# Trials of nanobody mutations against the phosphatase PtpB

The target is the low molecular weight protein-tyrosine-phosphatase PtpB from Staphylococcaceae.

Target sequence: MRIIFVCTGNTCRSPLAESIAKQYMPDIEIESRGIFAMDGAPVSAHSMDILKSKGYPEPDSAQSLGDGVNEADLILTMTREHQQIIQSMDPDVHNVFTLNEYVGLDGDIADPIGGSKATYEKAFEQIDHAVRLLSKKLENEQ

Starting nanobody, the first reference: QVQLQESGGGLVQPGGSLRLSCAASGTAISSLLLGWYRQAPGKERELVASISTRGRTGYAESVEGRFTISRDNVKNTLYLQMNSLKPEDTAMYYCRDFQSGSWGQGTQVTVSS

Here is the predicted structure of the unmutated complex.
Amino acid sequence: MRIIFVCTGNTCRSPLAESIAKQYMPDIEIESRGIFAMDGAPVSAHSMDILKSKGYPEPDSAQSLGDGVNEADLILTMTREHQQIIQSMDPDVHNVFTLNEYVGLDGDIADPIGGSKATYEKAFEQIDHAVRLLSKKLENEQ
Amino acid sequence: QVQLQESGGGLVQPGGSLRLSCAASGTAISSLLLGWYRQAPGKERELVASISTRGRTGYAESVEGRFTISRDNVKNTLYLQMNSLKPEDTAMYYCRDFQSGSWGQGTQVTVSS
Repeated sequence: MRIIFVCTGNTCRSPLAESIAKQYMPDIEIESRGIFAMDGAPVSAHSMDILKSKGYPEPDSAQSLGDGVNEADLILTMTREHQQIIQSMDPDVHNVFTLNEYVGLDGDIADPIGGSKATYEKAFEQIDHAVRLLSKKLENEQ
Repeated sequence: QVQLQESGGGLVQPGGSLRLSCAASGTAISSLLLGWYRQAPGKERELVASISTRGRTGYAESVEGRFTISRDNVKNTLYLQMNSLKPEDTAMYYCRDFQSGSWGQGTQVTVSS
């Protein structure tokens, strides 16, 4: 099984989701991408610091989603807008959901860019909660 | 900061056509992930069409085959060509820069029978 987490730049939110998911689901192939990523851009310092402080795996630099959407079993976006853009460009793709929707939560995971470390910690907590539910959901579907 | 200004809306009969424009300033349009959204009375804004920095386009199912998104990098302008218009296409139309989250002020499209 291969899961791709998606946000805009692949520097703030989806790297958090990737790293958290690798911790909870080490046997699942986990990646992250950005719809508008600059390949090689570094993960945000606040996101990296949070992951390091909690002992999570460190993500690689940003990568664009490109045509990789067709090679994943599950695509989980941070926002509904991300989902809509992906579906509009690849209308035959049916495995694209927001992370929150997929696990039965409401709303979007807001972009913390430009915010304080506390803003990033809030995004981390939202993602951690959702990924924990994802782990349980996928375990029950085996 | 990118600034977006829509124009080209109006009143049109069913089956007619309109071309919407969105003039961008502050940033080159070729570097943006852009979309057209619409909001009908009492409904949420919905994505209608999008165009990536590399020119890849996407459309909502409801407009596929009738609407065409394009851009002119020289004029720094995004377009939405709308053909075979239906009453359900009546809405306020907005352009959006997905990266910055910026919106235009909107242009009204009314399709009346």

Every structure and every verdict on binding below is computed, not measured. Residues are numbered sequentially along each chain.

## Trial 1: G to Y at position 58

Position 58 lies in the nanobody's CDR2. The mutation replaces glycine, which has no side chain, with tyrosine, which is large and aromatic. The model of the reference does not settle on a trustworthy placement against the target, so no contacts can be assigned to G58.

The mutation is predicted to be harmful, and the reference stays as it was. Y58 has no dependable placement either, so the contacts cannot explain the result.

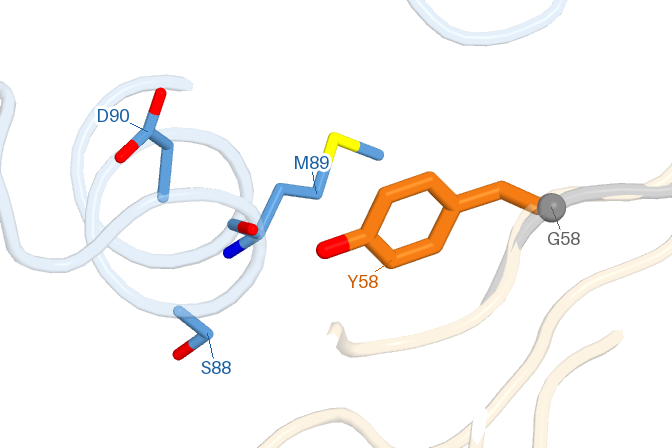
Close-up of G58Y, with the old binder laid onto the new pose: the old side chain is gray, the new one orange, and the target's S88, M89 and D90 blue. Throughout, dashed lines are the polar contacts of just the one model drawn; the text goes by what most predictions agree on, which may be fewer bonds.

## Trial 2: Q to R at position 99

Position 99 is in CDR3. Here a neutral, polar glutamine gives way to a positively charged arginine. As before, the reference offers no reliable contacts for the old residue.

The mutation is predicted to be harmless, with binding essentially unchanged, and it is not carried forward. The variant's placement is also uncertain, so what R99 might touch remains open.

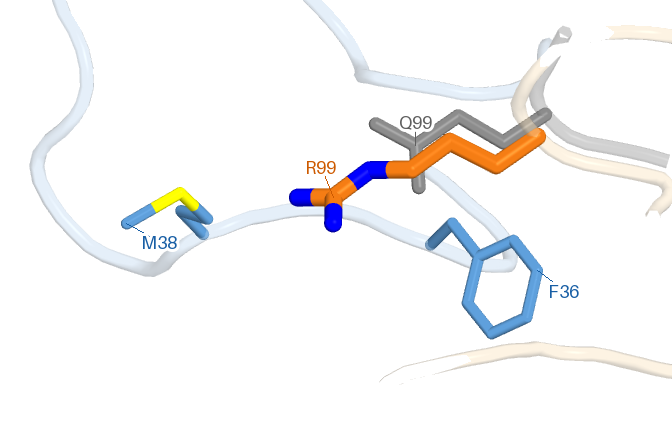
Close-up of Q99R with the target's F36 and M38.

## Trial 3: S to R at position 50

The next mutation returns to CDR2, where the small, polar S50 becomes a long, charged arginine. What S50 does at the interface is still unknown, because the reference has no settled placement.

The predicted effect is negative, and the reference keeps its serine. With neither model well placed, there is no contact on which to rest a reason.

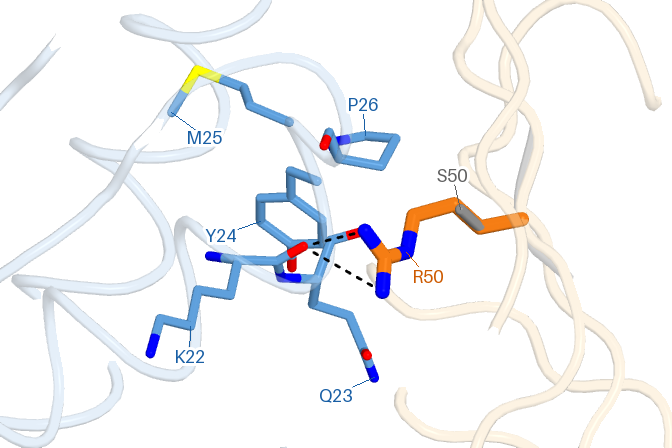
Close-up of S50R, with the old binder laid onto the new pose, and the target's K22, Q23, Y24, M25 and P26.

## Trial 4: L to P at position 33

Position 33 belongs to CDR1. The mutation exchanges a flexible, nonpolar leucine for proline, which is also nonpolar but more rigid. No contacts can be read for L33 in the reference.

Predicted affinity increases by a large margin, and the variant with P33 becomes the new reference. The model now places the nanobody with confidence, and P33 rests against F36 in a loop of the target. A nonpolar residue suits that aromatic partner, although leucine is nonpolar too; the stiffness of proline may be what helps.

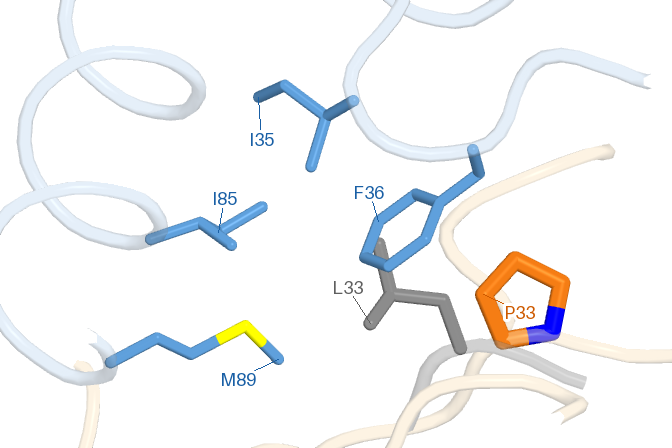
Close-up of L33P with the target's I35, F36, I85 and M89.

## Trial 5: S to Q at position 50

With the reference now confidently placed, S50 can be seen to form a hydrogen bond with S88, on a helix of the target. The mutation puts glutamine there, which is still polar and uncharged but longer.

The modelled interaction gets much weaker, and S50 is retained. The confident placement disappears, and the bond to S88 can no longer be relied on. Since glutamine can also form hydrogen bonds, its extra length is the likelier problem.

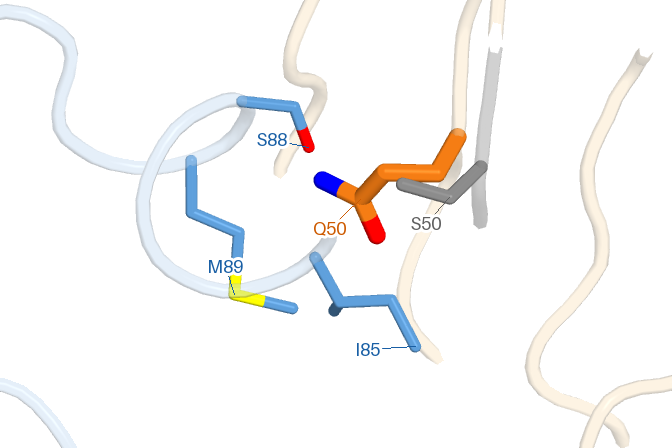
Close-up of S50Q with the target's I85, S88 and M89.

## Trial 6: R to T at position 56

R56, in CDR2, does two things in the reference: it lies against M89 of the target and forms a salt bridge with the target's D90. The mutation replaces it with threonine, which is shorter and uncharged.

The mutation is predicted to destabilize the complex, so the reference keeps R56. T56 retains only a slight contact with M89, and the salt bridge is gone. The loss of positive charge beside an acidic residue probably accounts for the decline.

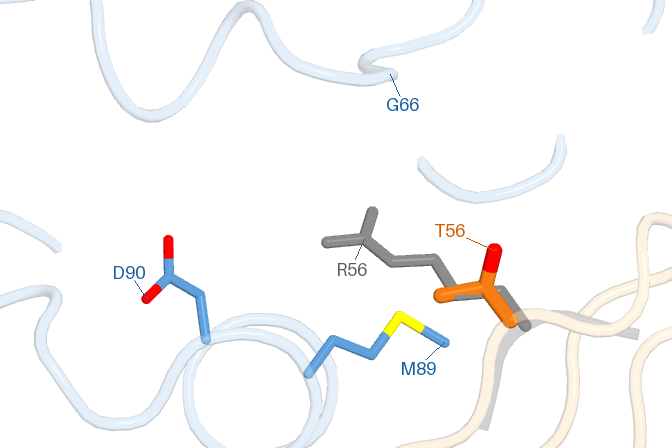
Close-up of R56T with the target's G66, M89 and D90.

## Trial 7: G to R at position 58

In the reference, G58 makes only light contact with S88 and M89 of the target. The mutation gives this position a long side chain with a positive charge.

Predicted affinity decreases sharply, and glycine stays. The nanobody no longer has a confident placement. The likely reason is size: a residue that already lies close to the target without a side chain may leave little room for a large one.

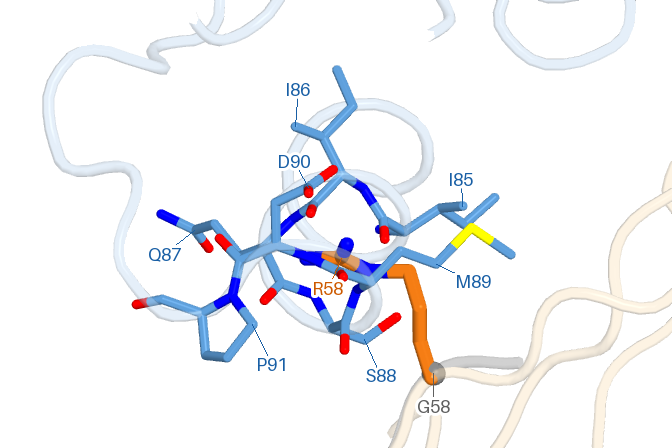
Close-up of G58R, with the variant laid onto the earlier design's pose, and the target's I85, I86, Q87, S88, M89, D90 and P91.

## Trial 8: T to W at position 57

T57 is the neighbor of G58 in CDR2, and its only contact is a faint one with the target's M89. The mutation introduces tryptophan, the largest of the natural side chains.

The modelled interaction neither strengthens nor weakens to any real degree, and the reference is unchanged. W57 also meets M89 only lightly. Its added bulk apparently finds no further surface to cover.

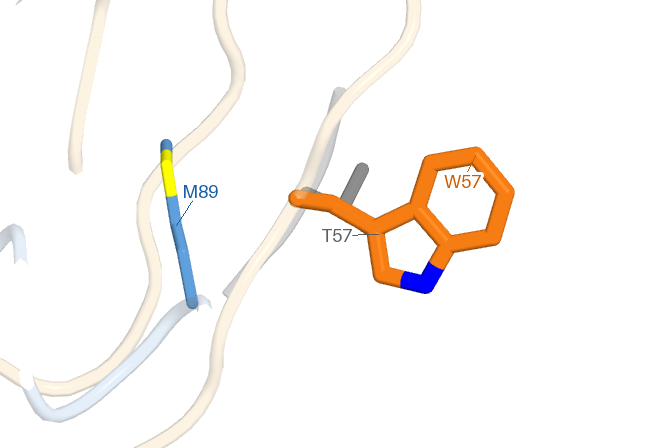
Close-up of T57W with the target's M89.

## Trial 9: I to V at position 51

I51, also in CDR2, just grazes M89 of the target. Valine is a conservative replacement, nonpolar and branched like isoleucine but slightly smaller.

The mutation is predicted to be neutral, and I51 remains in the reference. V51 has no lasting contact with the target, and the hydrogen bond between the nanobody's S50 and the target's S88 disappears as well. That these losses carry no predicted penalty suggests that neither contact contributes much.

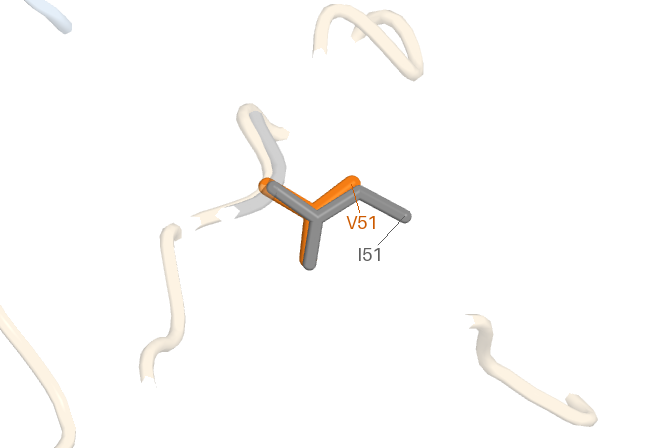
Close-up of I51V, where no target residue is close enough to be drawn.

## Trial 10: R to N at position 96

R96 is in CDR3 and forms a salt bridge with E81, a helix residue of the target. The mutation substitutes asparagine, which is polar but shorter and without charge.

The predicted effect is strongly negative, and R96 stays. The model loses its confident placement, and the salt bridge cannot form with a neutral side chain. Losing the charge opposite E81 is the probable cause.

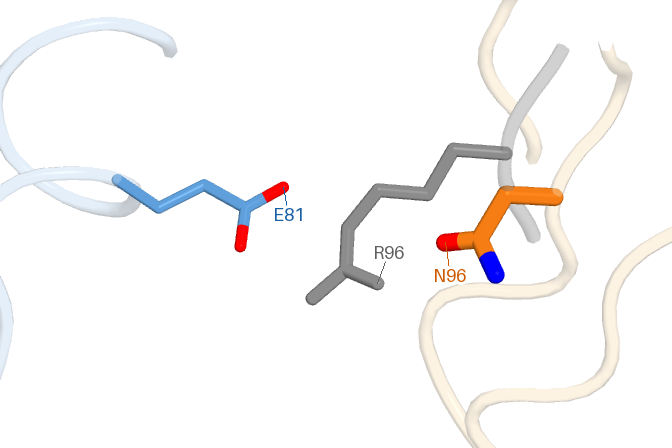
Close-up of R96N with the target's E81.

## Trial 11: F to I at position 98

F98, in CDR3, touches three target residues in the reference: F36 in a loop, and E81 and I85 on a helix. Isoleucine keeps the nonpolar character but removes the aromatic ring.

The mutation is predicted to be harmful, and the reference retains phenylalanine. I98 still meets F36 and I85 but no longer E81, which the nanobody's Y37 now leans against instead. The hydrogen bond from S50 to the target's S88 is also lost. A smaller side chain probably fills this site less well.

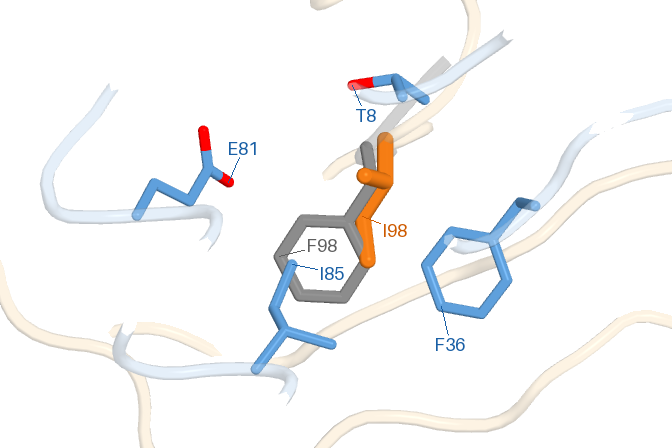
Close-up of F98I with the target's T8, F36, E81 and I85.

## Trial 12: F to L at position 98

The same phenylalanine, in contact with the target's F36, E81 and I85, is now replaced by leucine. This is another nonpolar side chain without a ring.

The modelled interaction becomes far weaker, and F98 is kept. No confident placement survives, so none of the three contacts can be counted on. Leucine is nonpolar as well, which suggests that the aromatic ring itself matters here.

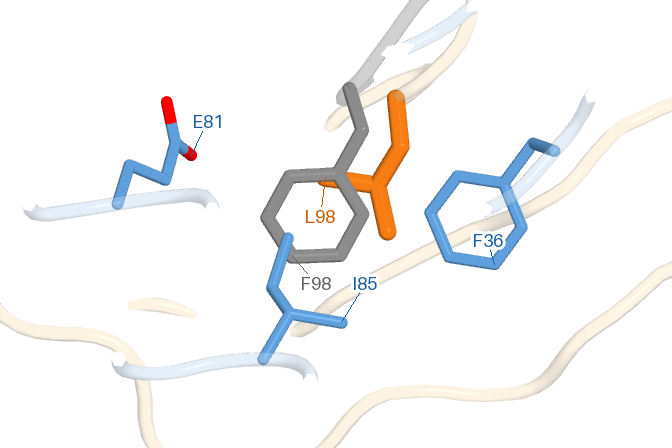
Close-up of F98L with the target's F36, E81 and I85.

## Trial 13: G to T at position 58

G58 still has its light contacts with S88 and M89 of the target. Threonine is a modest addition, a small, branched side chain with a hydroxyl group.

The mutation is predicted to destabilize the complex severely, and the reference does not change. The confident placement is lost again. Even a small side chain may be too much for this position.

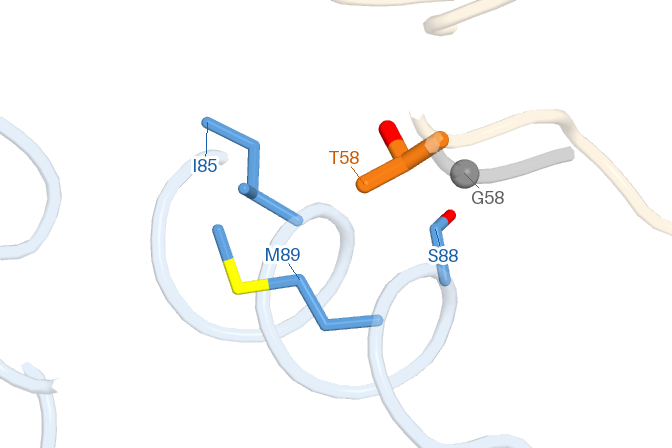
Close-up of G58T with the target's I85, S88 and M89.

## Trial 14: S to K at position 52

S52 is a CDR2 residue that sits against F36 of the target. The mutation replaces this small side chain with lysine, which is long and positively charged.

Predicted affinity decreases, and S52 remains. Yet K52 keeps the contact with F36, adds one with M89, and forms a hydrogen bond to the target's backbone at L65. Elsewhere, the nanobody's S50 loses its bond to S88. The contacts do not clearly explain the result, since more is gained at the mutated position than is lost.

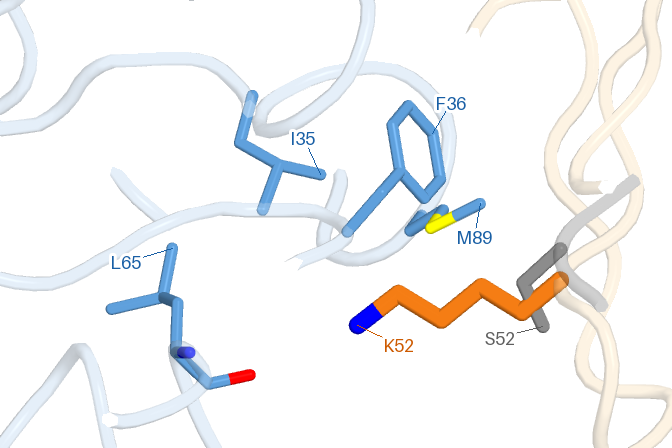
Close-up of S52K with the target's I35, F36, L65 and M89.

## Trial 15: F to K at position 98

Position 98 changes once more, this time from phenylalanine to lysine. The mutation gives up the ring that meets the target's F36, E81 and I85, and brings in a positive charge that could in principle attract E81.

The mutation is predicted to be very harmful, and F98 stays in the reference. The model no longer places the nanobody with confidence. A charged side chain is probably a poor match for the nonpolar F36 and I85.

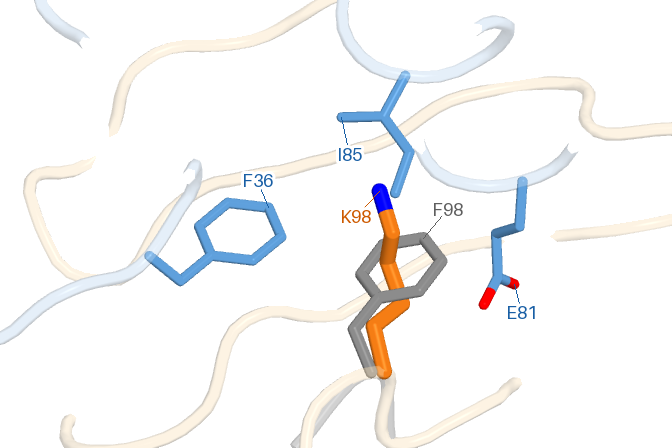
Close-up of F98K, with the variant laid onto the earlier design's pose, and the target's F36, E81 and I85.

## Trial 16: T to M at position 53

T53, in CDR2, has no lasting contact with the target. The mutation replaces it with methionine, which is longer, flexible and nonpolar.

The predicted effect is positive, and the variant, carrying both P33 and M53, becomes the new reference. M53 now lies against F36 of the target. The gain probably comes from this added nonpolar contact with an aromatic residue.

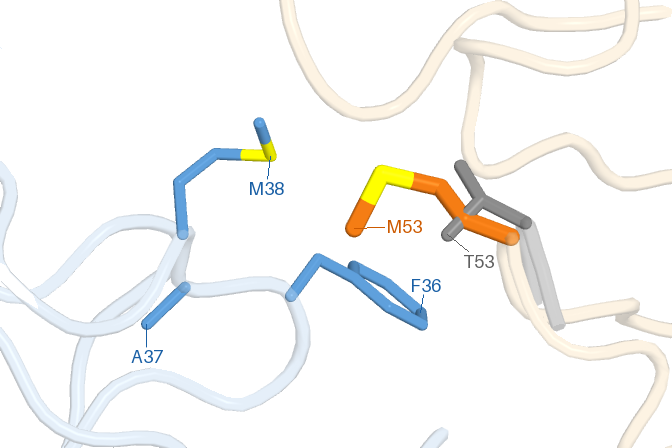
Close-up of T53M with the target's F36, A37 and M38.

## Trial 17: S to P at position 50

S50 is again bonded to the target's S88 in the reference. Proline cannot offer that side-chain hydrogen bond, but it is compact and nonpolar.

The modelled interaction gets stronger, and P50 joins P33 and M53 in the new reference. The bond to S88 is replaced by contacts with I85 and M89 on the target's helix. Both are nonpolar, so proline is likely the better match.

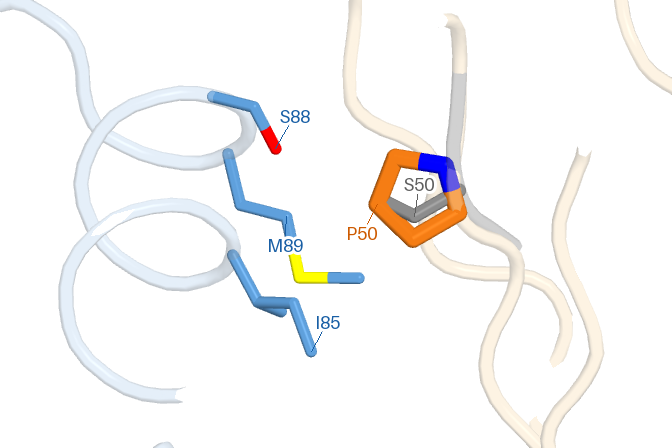
Close-up of S50P with the target's I85, S88 and M89.

## Trial 18: G to N at position 58

In the updated reference, G58 still touches S88 and M89 of the target only lightly. Asparagine adds a short, polar side chain.

Predicted affinity drops steeply, and G58 is retained. N58 does gain contacts: it sits against M89 and bonds to that residue's backbone, while the nanobody's M53 reaches the target's M38. In exchange, L47 loses Q84, P50 loses I85, and Y59 loses its backbone-to-backbone hydrogen bond with S88. The added side chain may disturb these neighbors, at a cost greater than its own contacts repay.

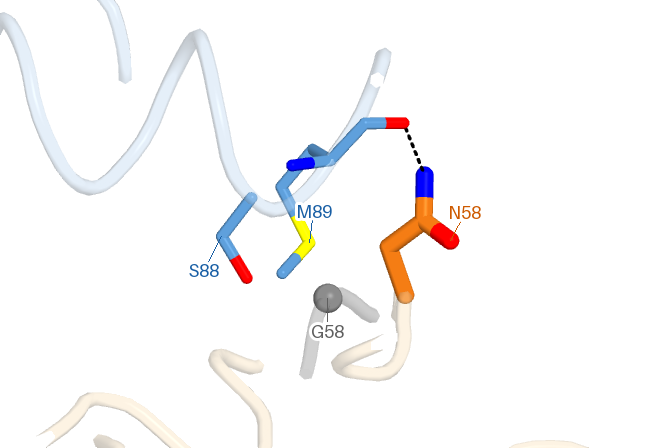
Close-up of G58N with the target's S88 and M89.

## The final design

The best design overall is the reference left after Trial 17, which differs from the starting nanobody by L33P, T53M and S50P. It is predicted to bind far better than the start, and its modelled interface is confident.

Final nanobody sequence: QVQLQESGGGLVQPGGSLRLSCAASGTAISSLPLGWYRQAPGKERELVAPISMRGRTGYAESVEGRFTISRDNVKNTLYLQMNSLKPEDTAMYYCRDFQSGSWGQGTQVTVSS

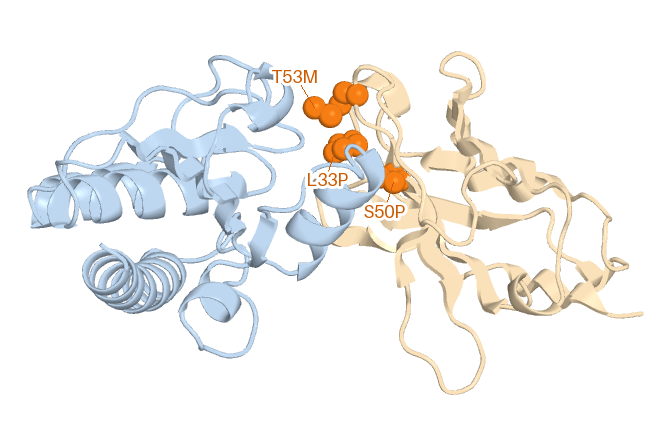
The whole final complex, with the target in pale blue, the binder in pale orange, and the side chains that differ from the start as orange spheres.

## What this target wants from a binder

The predictions favor a nanobody that covers the target's F36 with nonpolar side chains while engaging a helix that runs through E81, Q84, I85, S88 and M89. At F36, P33, M53 and F98 all contribute, and S52 sits alongside them. Proline at 33 gives the largest predicted gain, but its advantage over leucine cannot be traced to contacts, because the starting model has none that can be trusted.

Position 98 favors phenylalanine: isoleucine, leucine and lysine all do worse, so neither nonpolar character nor charge alone is enough. Position 50 favors compact, nonpolar proline beside I85 and M89. Serine is acceptable there, whereas the longer glutamine and arginine are predicted to hurt, arginine having been tried only in the starting design.

Two positions favor a positive charge. R96 pairs with E81 and R56 with D90, and the neutral replacements tried at each are predicted to weaken binding, far more so at 96.

Position 58 is best left as glycine. Tyrosine, arginine, threonine and asparagine all do worse, even though asparagine gains contacts of its own. Lysine at 52 carries a similar warning: extra contacts do not guarantee a better prediction.

Positions 51, 57 and 99 tolerate the single changes tried, which makes them less promising places to seek improvement. In the final model, Y37 also bonds to E81, L47 lies against Q84 and I85, and Y59 pairs with S88 through the backbone. None of these three was mutated, so their importance remains untested, but keeping them is the cautious choice.